The target is a bacterial polyketide cyclase: MTWPALHITRSVDADVASVVAVAGDPARLPEWAAGVSSGIRLEGGRWLSDSPMGAIEIAFTGPRELGILDHDVTLPDGTVVRNPLRVLPNGGGSEVVFTLFRRPGATDVSFAEDAALVAEDLDRLAALVARG

The starting binder is a nanobody: EVQVVESGGGLVQPGGSLRLSCAASGFTFTTFDYYMGWYRQAPGNQHERVAIIMSDGSTEYPDSVKGRFTISRDNAKNTGYLQMNSLKSEDTAVYYCAALKLHPWAKAYWGQGTQVTVSS

Computed backbone of the complex, before any changes:
Amino acid sequence: MTWPALHITRSVDADVASVVAVAGDPARLPEWAAGVSSGIRLEGGRWLSDSPMGAIEIAFTGPRELGILDHDVTLPDGTVVRNPLRVLPNGGGSEVVFTLFRRPGATDVSFAEDAALVAEDLDRLAALVARG
Amino acid sequence: EVQVVESGGGLVQPGGSLRLSCAASGFTFTTFDYYMGWYRQAPGNQHERVAIIMSDGSTEYPDSVKGRFTISRDNAKNTGYLQMNSLKSEDTAVYYCAALKLHPWAKAYWGQGTQVTVSS
């Protein structure tokens, strides 16, 4: 069984290595990822961001140098949200692709809200790395 | 504008009850994607988490309020609640609602706070 997918994309006027240097660095997530804007810290080998509900762990799960920025977000109750995120060559620049899956039980409205938040984050990332 | 706004605070005598409300605007709660919680801060103290309701509907409370406070949510009204019973003077604080959207990076939304004062 597969879930509906939405590929949210953003063309970036910077090469893959430049985008990965920013988007693949956990310490820099607060500069562009709105959900981490309160900060992130390295503690015991784990990257943690505080939330009202407790600490949230963010872990990259693939070879970032190849533009594979897939990551797990582990919530305080142990729920794991996996986010596929890729940086692809696109001519003289890059294409950033975030794949959002619509899980069973999600509404059309909540899915659209998630997609809009992703698009906003990618816009900030593009602005941050462009001609930077 | 995306925000959560608290209401229902006020002055109450010891042993009384209040129900706080947390209205979301600019986005919708769903039972699937959002956690919600209540915090309080008394003068000179750090924030204390007083209630959490999780995505699966389970709840957690610290011992200081367990049995007296009940968190709930009504997704049709886009509103969360904190029912506070058997109030004590030590419950006097500013109460804050927080909501956590699970995707993409678990973004938090905080309210401005509502004052609860428990005194004779």

Residues are numbered sequentially along each chain, not by an antibody scheme. The target site includes a nonpolar patch (P52, M53, I56, L75) bordered by D77, a loop from R103 to T107, and a helix carrying acidic E113, D114 and D121. All structures and binding outcomes here are computed, not measured. Each variant is compared with its parent, the best design so far.

A colleague expects F32D with Y35D to weaken binding. Do you agree?

Result: Yes, predicted binding is weaker. The parent's F32 touches target G105, and its Y35 hydrogen-bonds to target D77 and T79. The variant cannot be placed reliably, but added negative charge may be unwelcome near the target's acids.

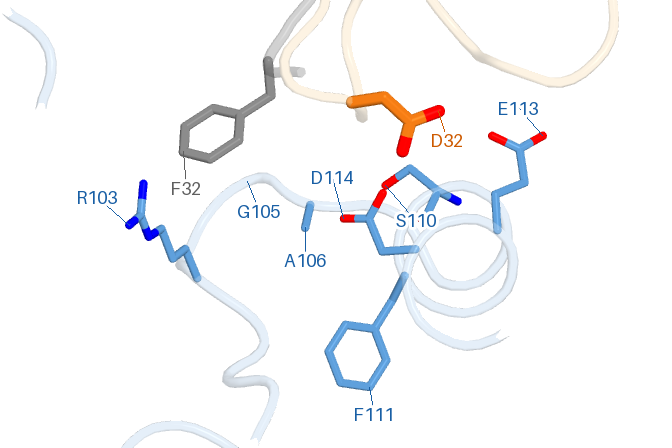
F32D is overlaid on the parent's pose near target G105, E113 and D114, with the old side chain gray, the new orange and the target blue. Each close-up shows one of several predicted models, with close polar atoms joined by dashes; the text counts only contacts that most of the models share.

Does Y35A with K107V reduce affinity?

Result: No, predicted affinity seems steady, and the parent stays. Alanine keeps target M53 but loses tyrosine's hydrogen bonds. Valine adds contact with target V36, so gains may offset losses.

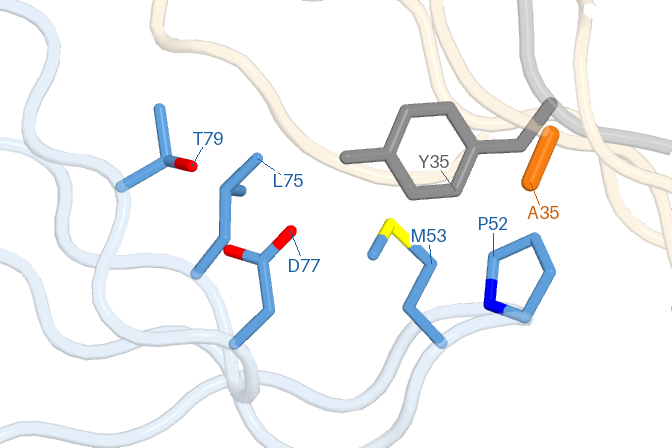
Y35A is shown with target M53, L75, D77 and T79.

Make a call on M54N with K107L: keep, cut or indifferent?

Result: Indifferent; modelled binding is flat. CDR2 position 54 only grazes the target either way, and leucine meets target G35 as lysine does. The pose shifts without evident benefit.

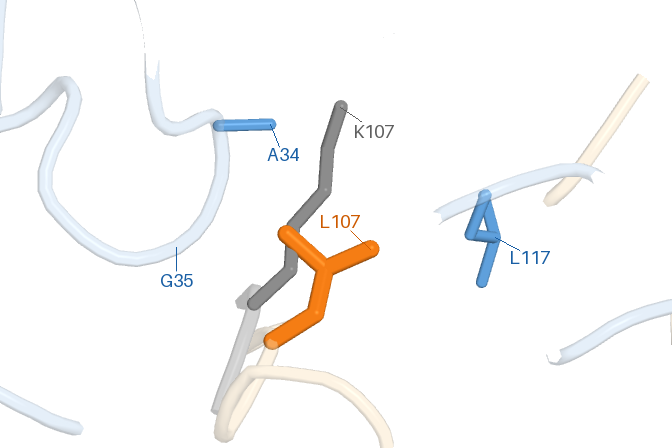
K107L is shown with target A34, G35 and L117.

Where does T30K with W105R stand against the parent?

Result: Behind, in predicted binding, with no reliable pose. Binder T30 is peripheral, whereas W105 in CDR3 occupies a pocket including target L29, V36 and I58. A long, charged side chain may suit that nonpolar lining poorly.

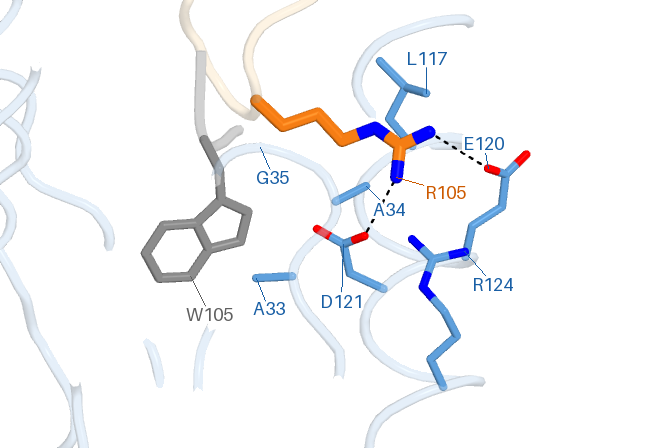
W105R is shown with target G35, L117 and D121.

Is your colleague correct that F32I with L102V binds more poorly?

Result: No, it is predicted to bind more strongly and becomes the parent. Isoleucine in CDR1 extends contact from target G105 to R103 and P104, while valine retains target L75. A closer fit against the loop is plausible, though neither change is isolated.

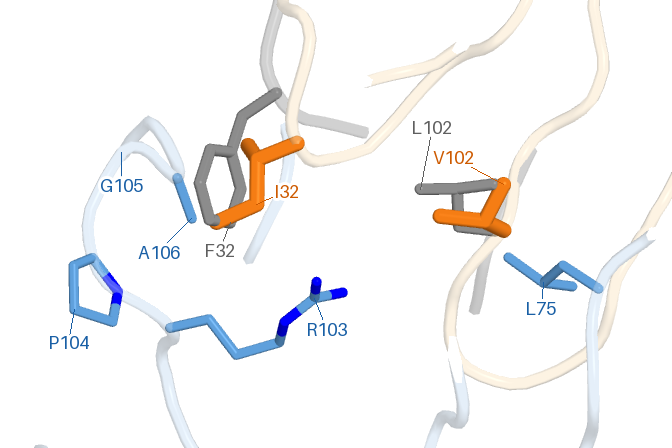
F32I and L102V are shown with target L75, R103, P104 and G105.

Does I32W with V102W lower affinity?

Result: Yes, computed affinity falls. Binder W32 retains only target R103. Binder W102 reaches further, to target M53, T79 and V81, but the salt bridge from binder D33 to target R103 disappears. The bulk may displace useful neighbours.

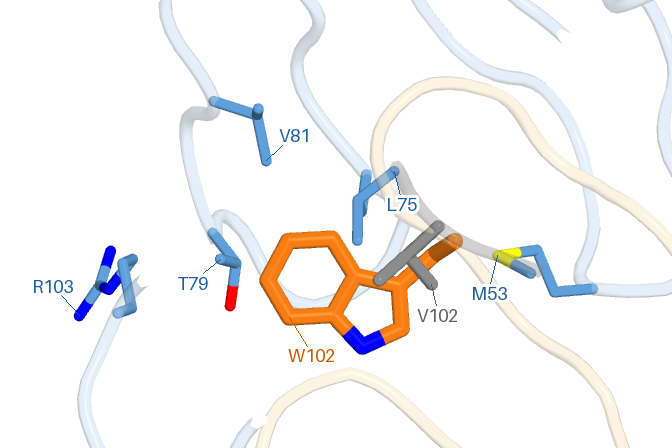
V102W is shown with target M53, L75, T79 and V81.

Keep, cut or indifferent: I32S with L100W?

Result: Cut; predicted binding worsens. Serine only brushes the target loop that isoleucine rests against. Tryptophan adds target P52, apparently too little compensation, and binder W105 loses its hydrogen bond to target D121.

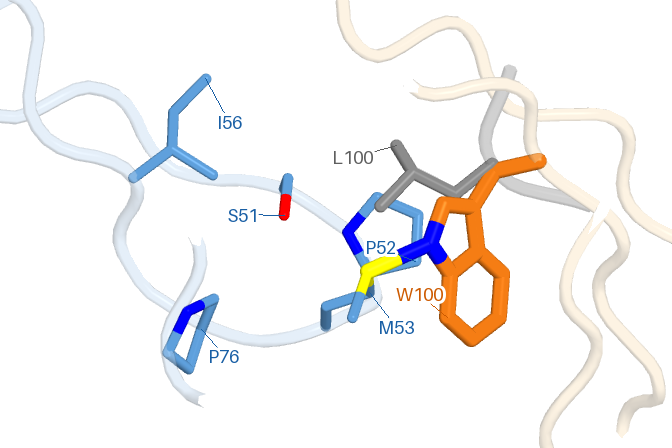
Binder L100W is shown with target P52, M53 and I56.

How does M36V with G37L compare with the parent?

Result: Level in predicted binding, so neither change is kept. Valine makes no lasting contact, while leucine lies against target P52 and M53, where glycine only grazes M53. Extra contact need not bring a gain.

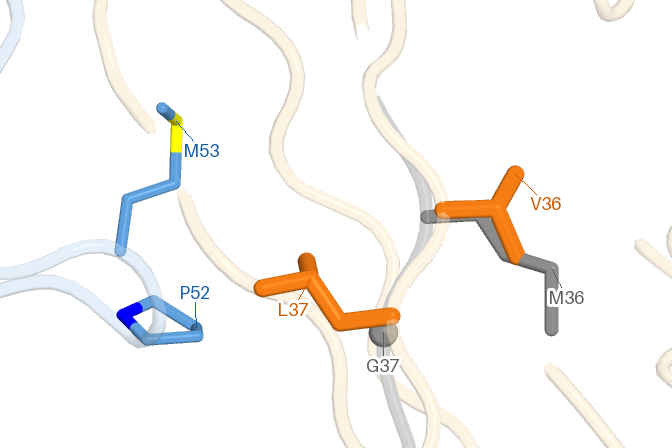
G37L and M36V are shown with target P52 and M53.

A colleague suspects F27S with K107I weakens binding. Is that so?

Result: No, modelled binding is comparable, and the parent stays. Neither old residue holds a steady contact. Serine now hydrogen-bonds to target E113 and isoleucine meets target L117; the contacts do not explain the lack of gain.

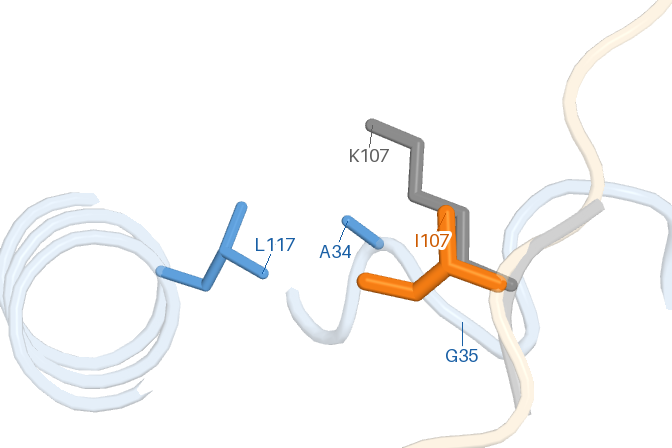
K107I is shown with target A34, G35 and L117.

Does L100N with A106V cost affinity?

Result: No, predicted affinity holds, leaving the parent in place. Asparagine keeps leucine's contact with target M53, and valine spreads beyond target I56 to S51 and M53. Losses elsewhere, including the hydrogen bond to target D121, may cancel this.

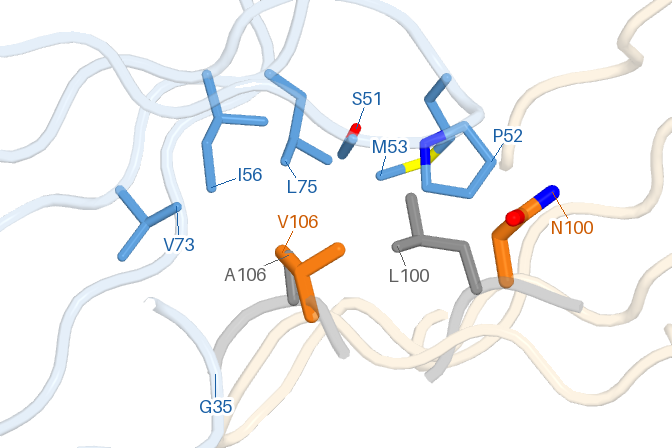
A106V and L100N are shown with target S51, M53 and I56.

What is your call on A99R with W105N?

Result: Cut; predicted binding worsens, and no dependable pose emerges. Asparagine may match tryptophan's pocket poorly, or arginine may crowd a position where alanine just reaches target M53. The two effects cannot be separated.

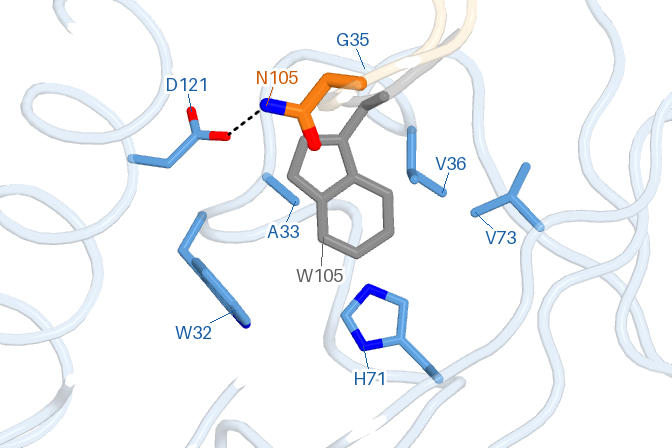
W105N is shown with target V36, H71, V73 and D121.

Where would you place Y35S with H103Y relative to the parent?

Result: Level in computed binding, so the parent stays. Serine gives up target L75, D77 and T79. The new CDR3 tyrosine trades histidine's hydrogen bond to target D114 for one to the target F101 backbone, and adds contact with target R103. The changes may offset each other.

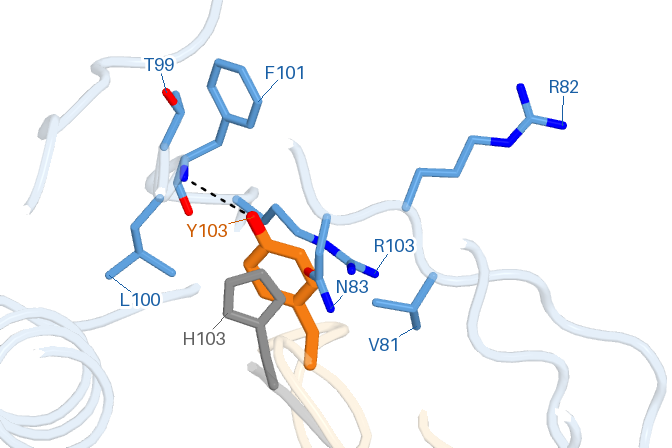
H103Y is shown with target V81, L100, F101 and R103.

Does G37R with K107H bind more poorly, as a colleague thinks?

Result: Yes, according to the prediction, which gives no trustworthy pose. Neither parent residue makes much contact. Arginine may be hard to accommodate beside nonpolar target M53, where leucine is tolerated.

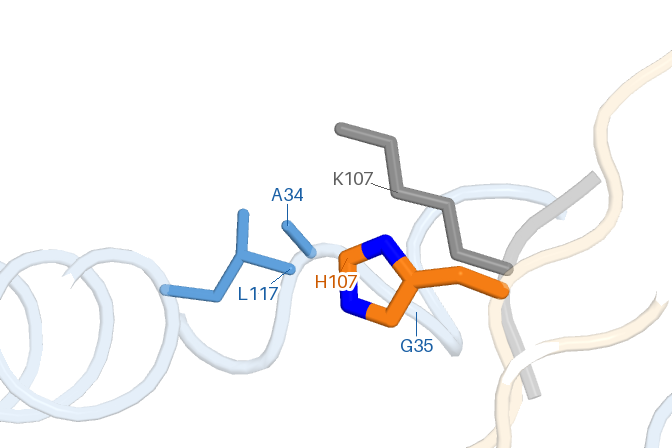
K107H is shown with target A34, G35 and L117.

Does M54F with H103Y reduce affinity?

Result: No, predicted affinity rises, making this the parent. Phenylalanine touches target D77, as methionine does. Tyrosine again bonds to the target F101 backbone, this time with binder Y35 intact. Having both tyrosines may help, though M54F could also contribute.

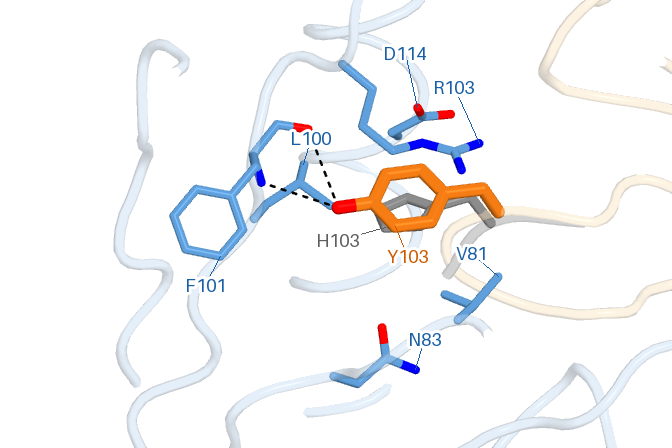
H103Y is shown with target V81, F101, R103 and D114.

Give a call on I32S with L100I: keep, cut or indifferent?

Result: Cut; modelled binding worsens. Serine hydrogen-bonds to target R103 but lacks isoleucine's packing there. Binder position 100 keeps target M53, while binder A106 loses target I56. The reduced packing may be responsible.

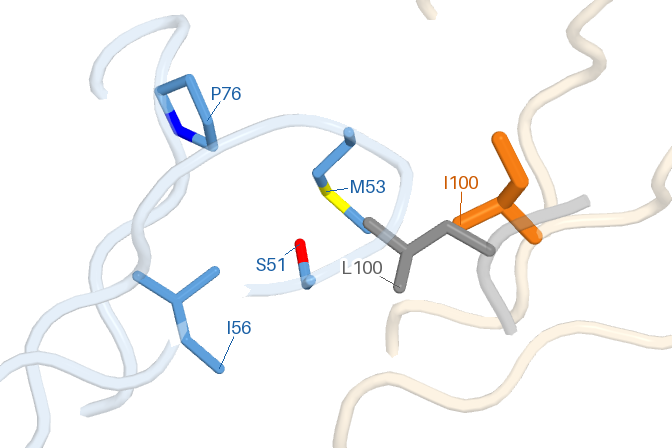
Binder L100I is shown with target S51, M53 and I56.

Where does I32S with Y35A stand?

Result: Behind the parent in predicted binding. Serine lets go of target R103, and alanine loses target D77 and most contact with M53. Smaller residues at binder position 35 are tolerated in other pairings, so suspicion falls on I32S.

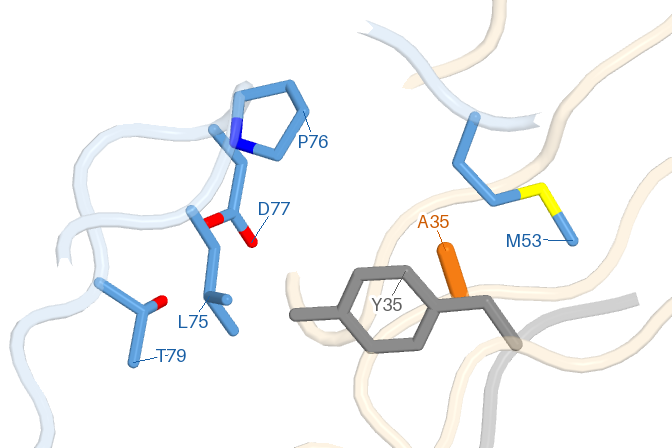
Y35A is shown with target M53, L75 and D77.

Your colleague expects poorer binding from T31S with A106L. What is your opinion?

Result: It is predicted to bind more strongly and becomes the parent. Serine touches target G105, where threonine has no steady partner, and leucine meets target S51 and M53 instead of I56. Binder I32 also gains a backbone hydrogen bond with target P104, suggesting CDR1 sits more snugly.

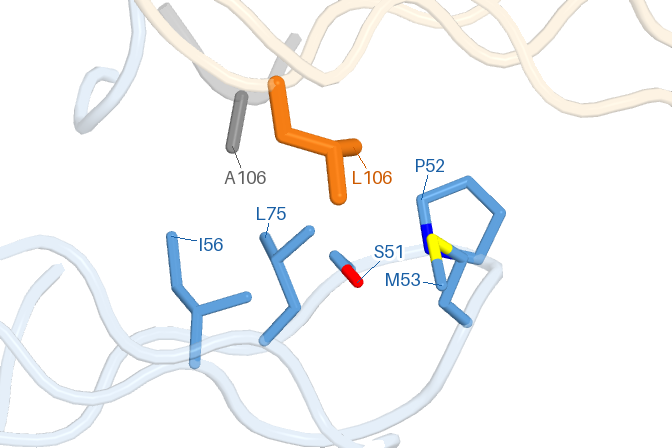
A106L is shown with target S51, M53 and I56.

Does T28S with W105T lower affinity?

Result: No, predicted affinity increases, and both changes are kept. Binder position 28 remains peripheral. Threonine gives up tryptophan's contacts with target V36, I58, H71 and V73, but hydrogen-bonds to the target G35 backbone and touches L117. Binder K101 and P104 gain helix contacts, so a compact residue may let CDR3 resettle.

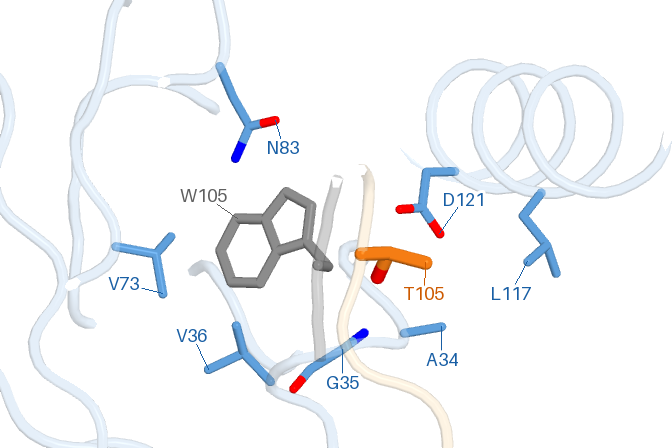
W105T is shown with target G35, V36 and L117.

This variant is the best overall, predicted to bind far better than the start, with a confidently modelled interface. It carries T28S, T31S, F32I, M54F, L102V, H103Y, W105T and A106L: EVQVVESGGGLVQPGGSLRLSCAASGFSFTSIDYYMGWYRQAPGNQHERVAIIFSDGSTEYPDSVKGRFTISRDNAKNTGYLQMNSLKSEDTAVYYCAALKVYPTLKAYWGQGTQVTVSS

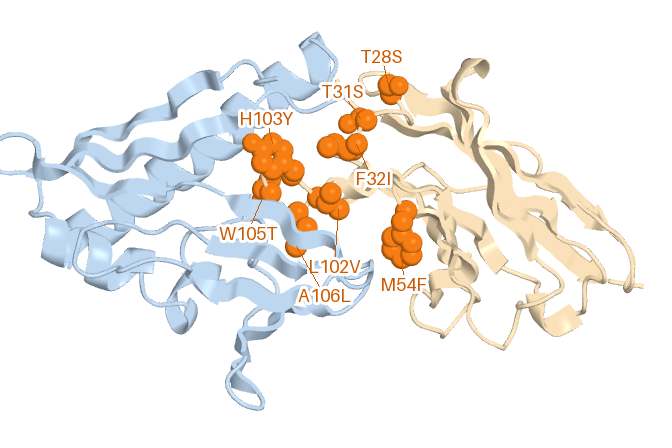
The final complex shows the target in pale blue, the binder in pale orange and the changed side chains as orange spheres.

Because the changes come in pairs, preferences at single positions are inferences. The predictions favor isoleucine at binder position 32 against target R103 and P104, and tyrosine at 103 reaching the target F101 backbone. They favor compact threonine at 105 beside target G35, with moderately sized nonpolar side chains at 102 and 106. Binder Y35, Y39, L100 and W110 cover the patch around target P52 and M53, while binder D33 and K101 form salt bridges with target R103 and D114, respectively. Binder position 107 tolerates several aliphatic residues.

The predictions disfavor variants with serine at binder position 32, aspartates at 32 and 35, tryptophan at 32, 100 or 102, arginine at 37, 99 or 105, or asparagine at 105. On this site, they appear to reward close fit and hydrogen bonds to the target backbone more than sheer bulk.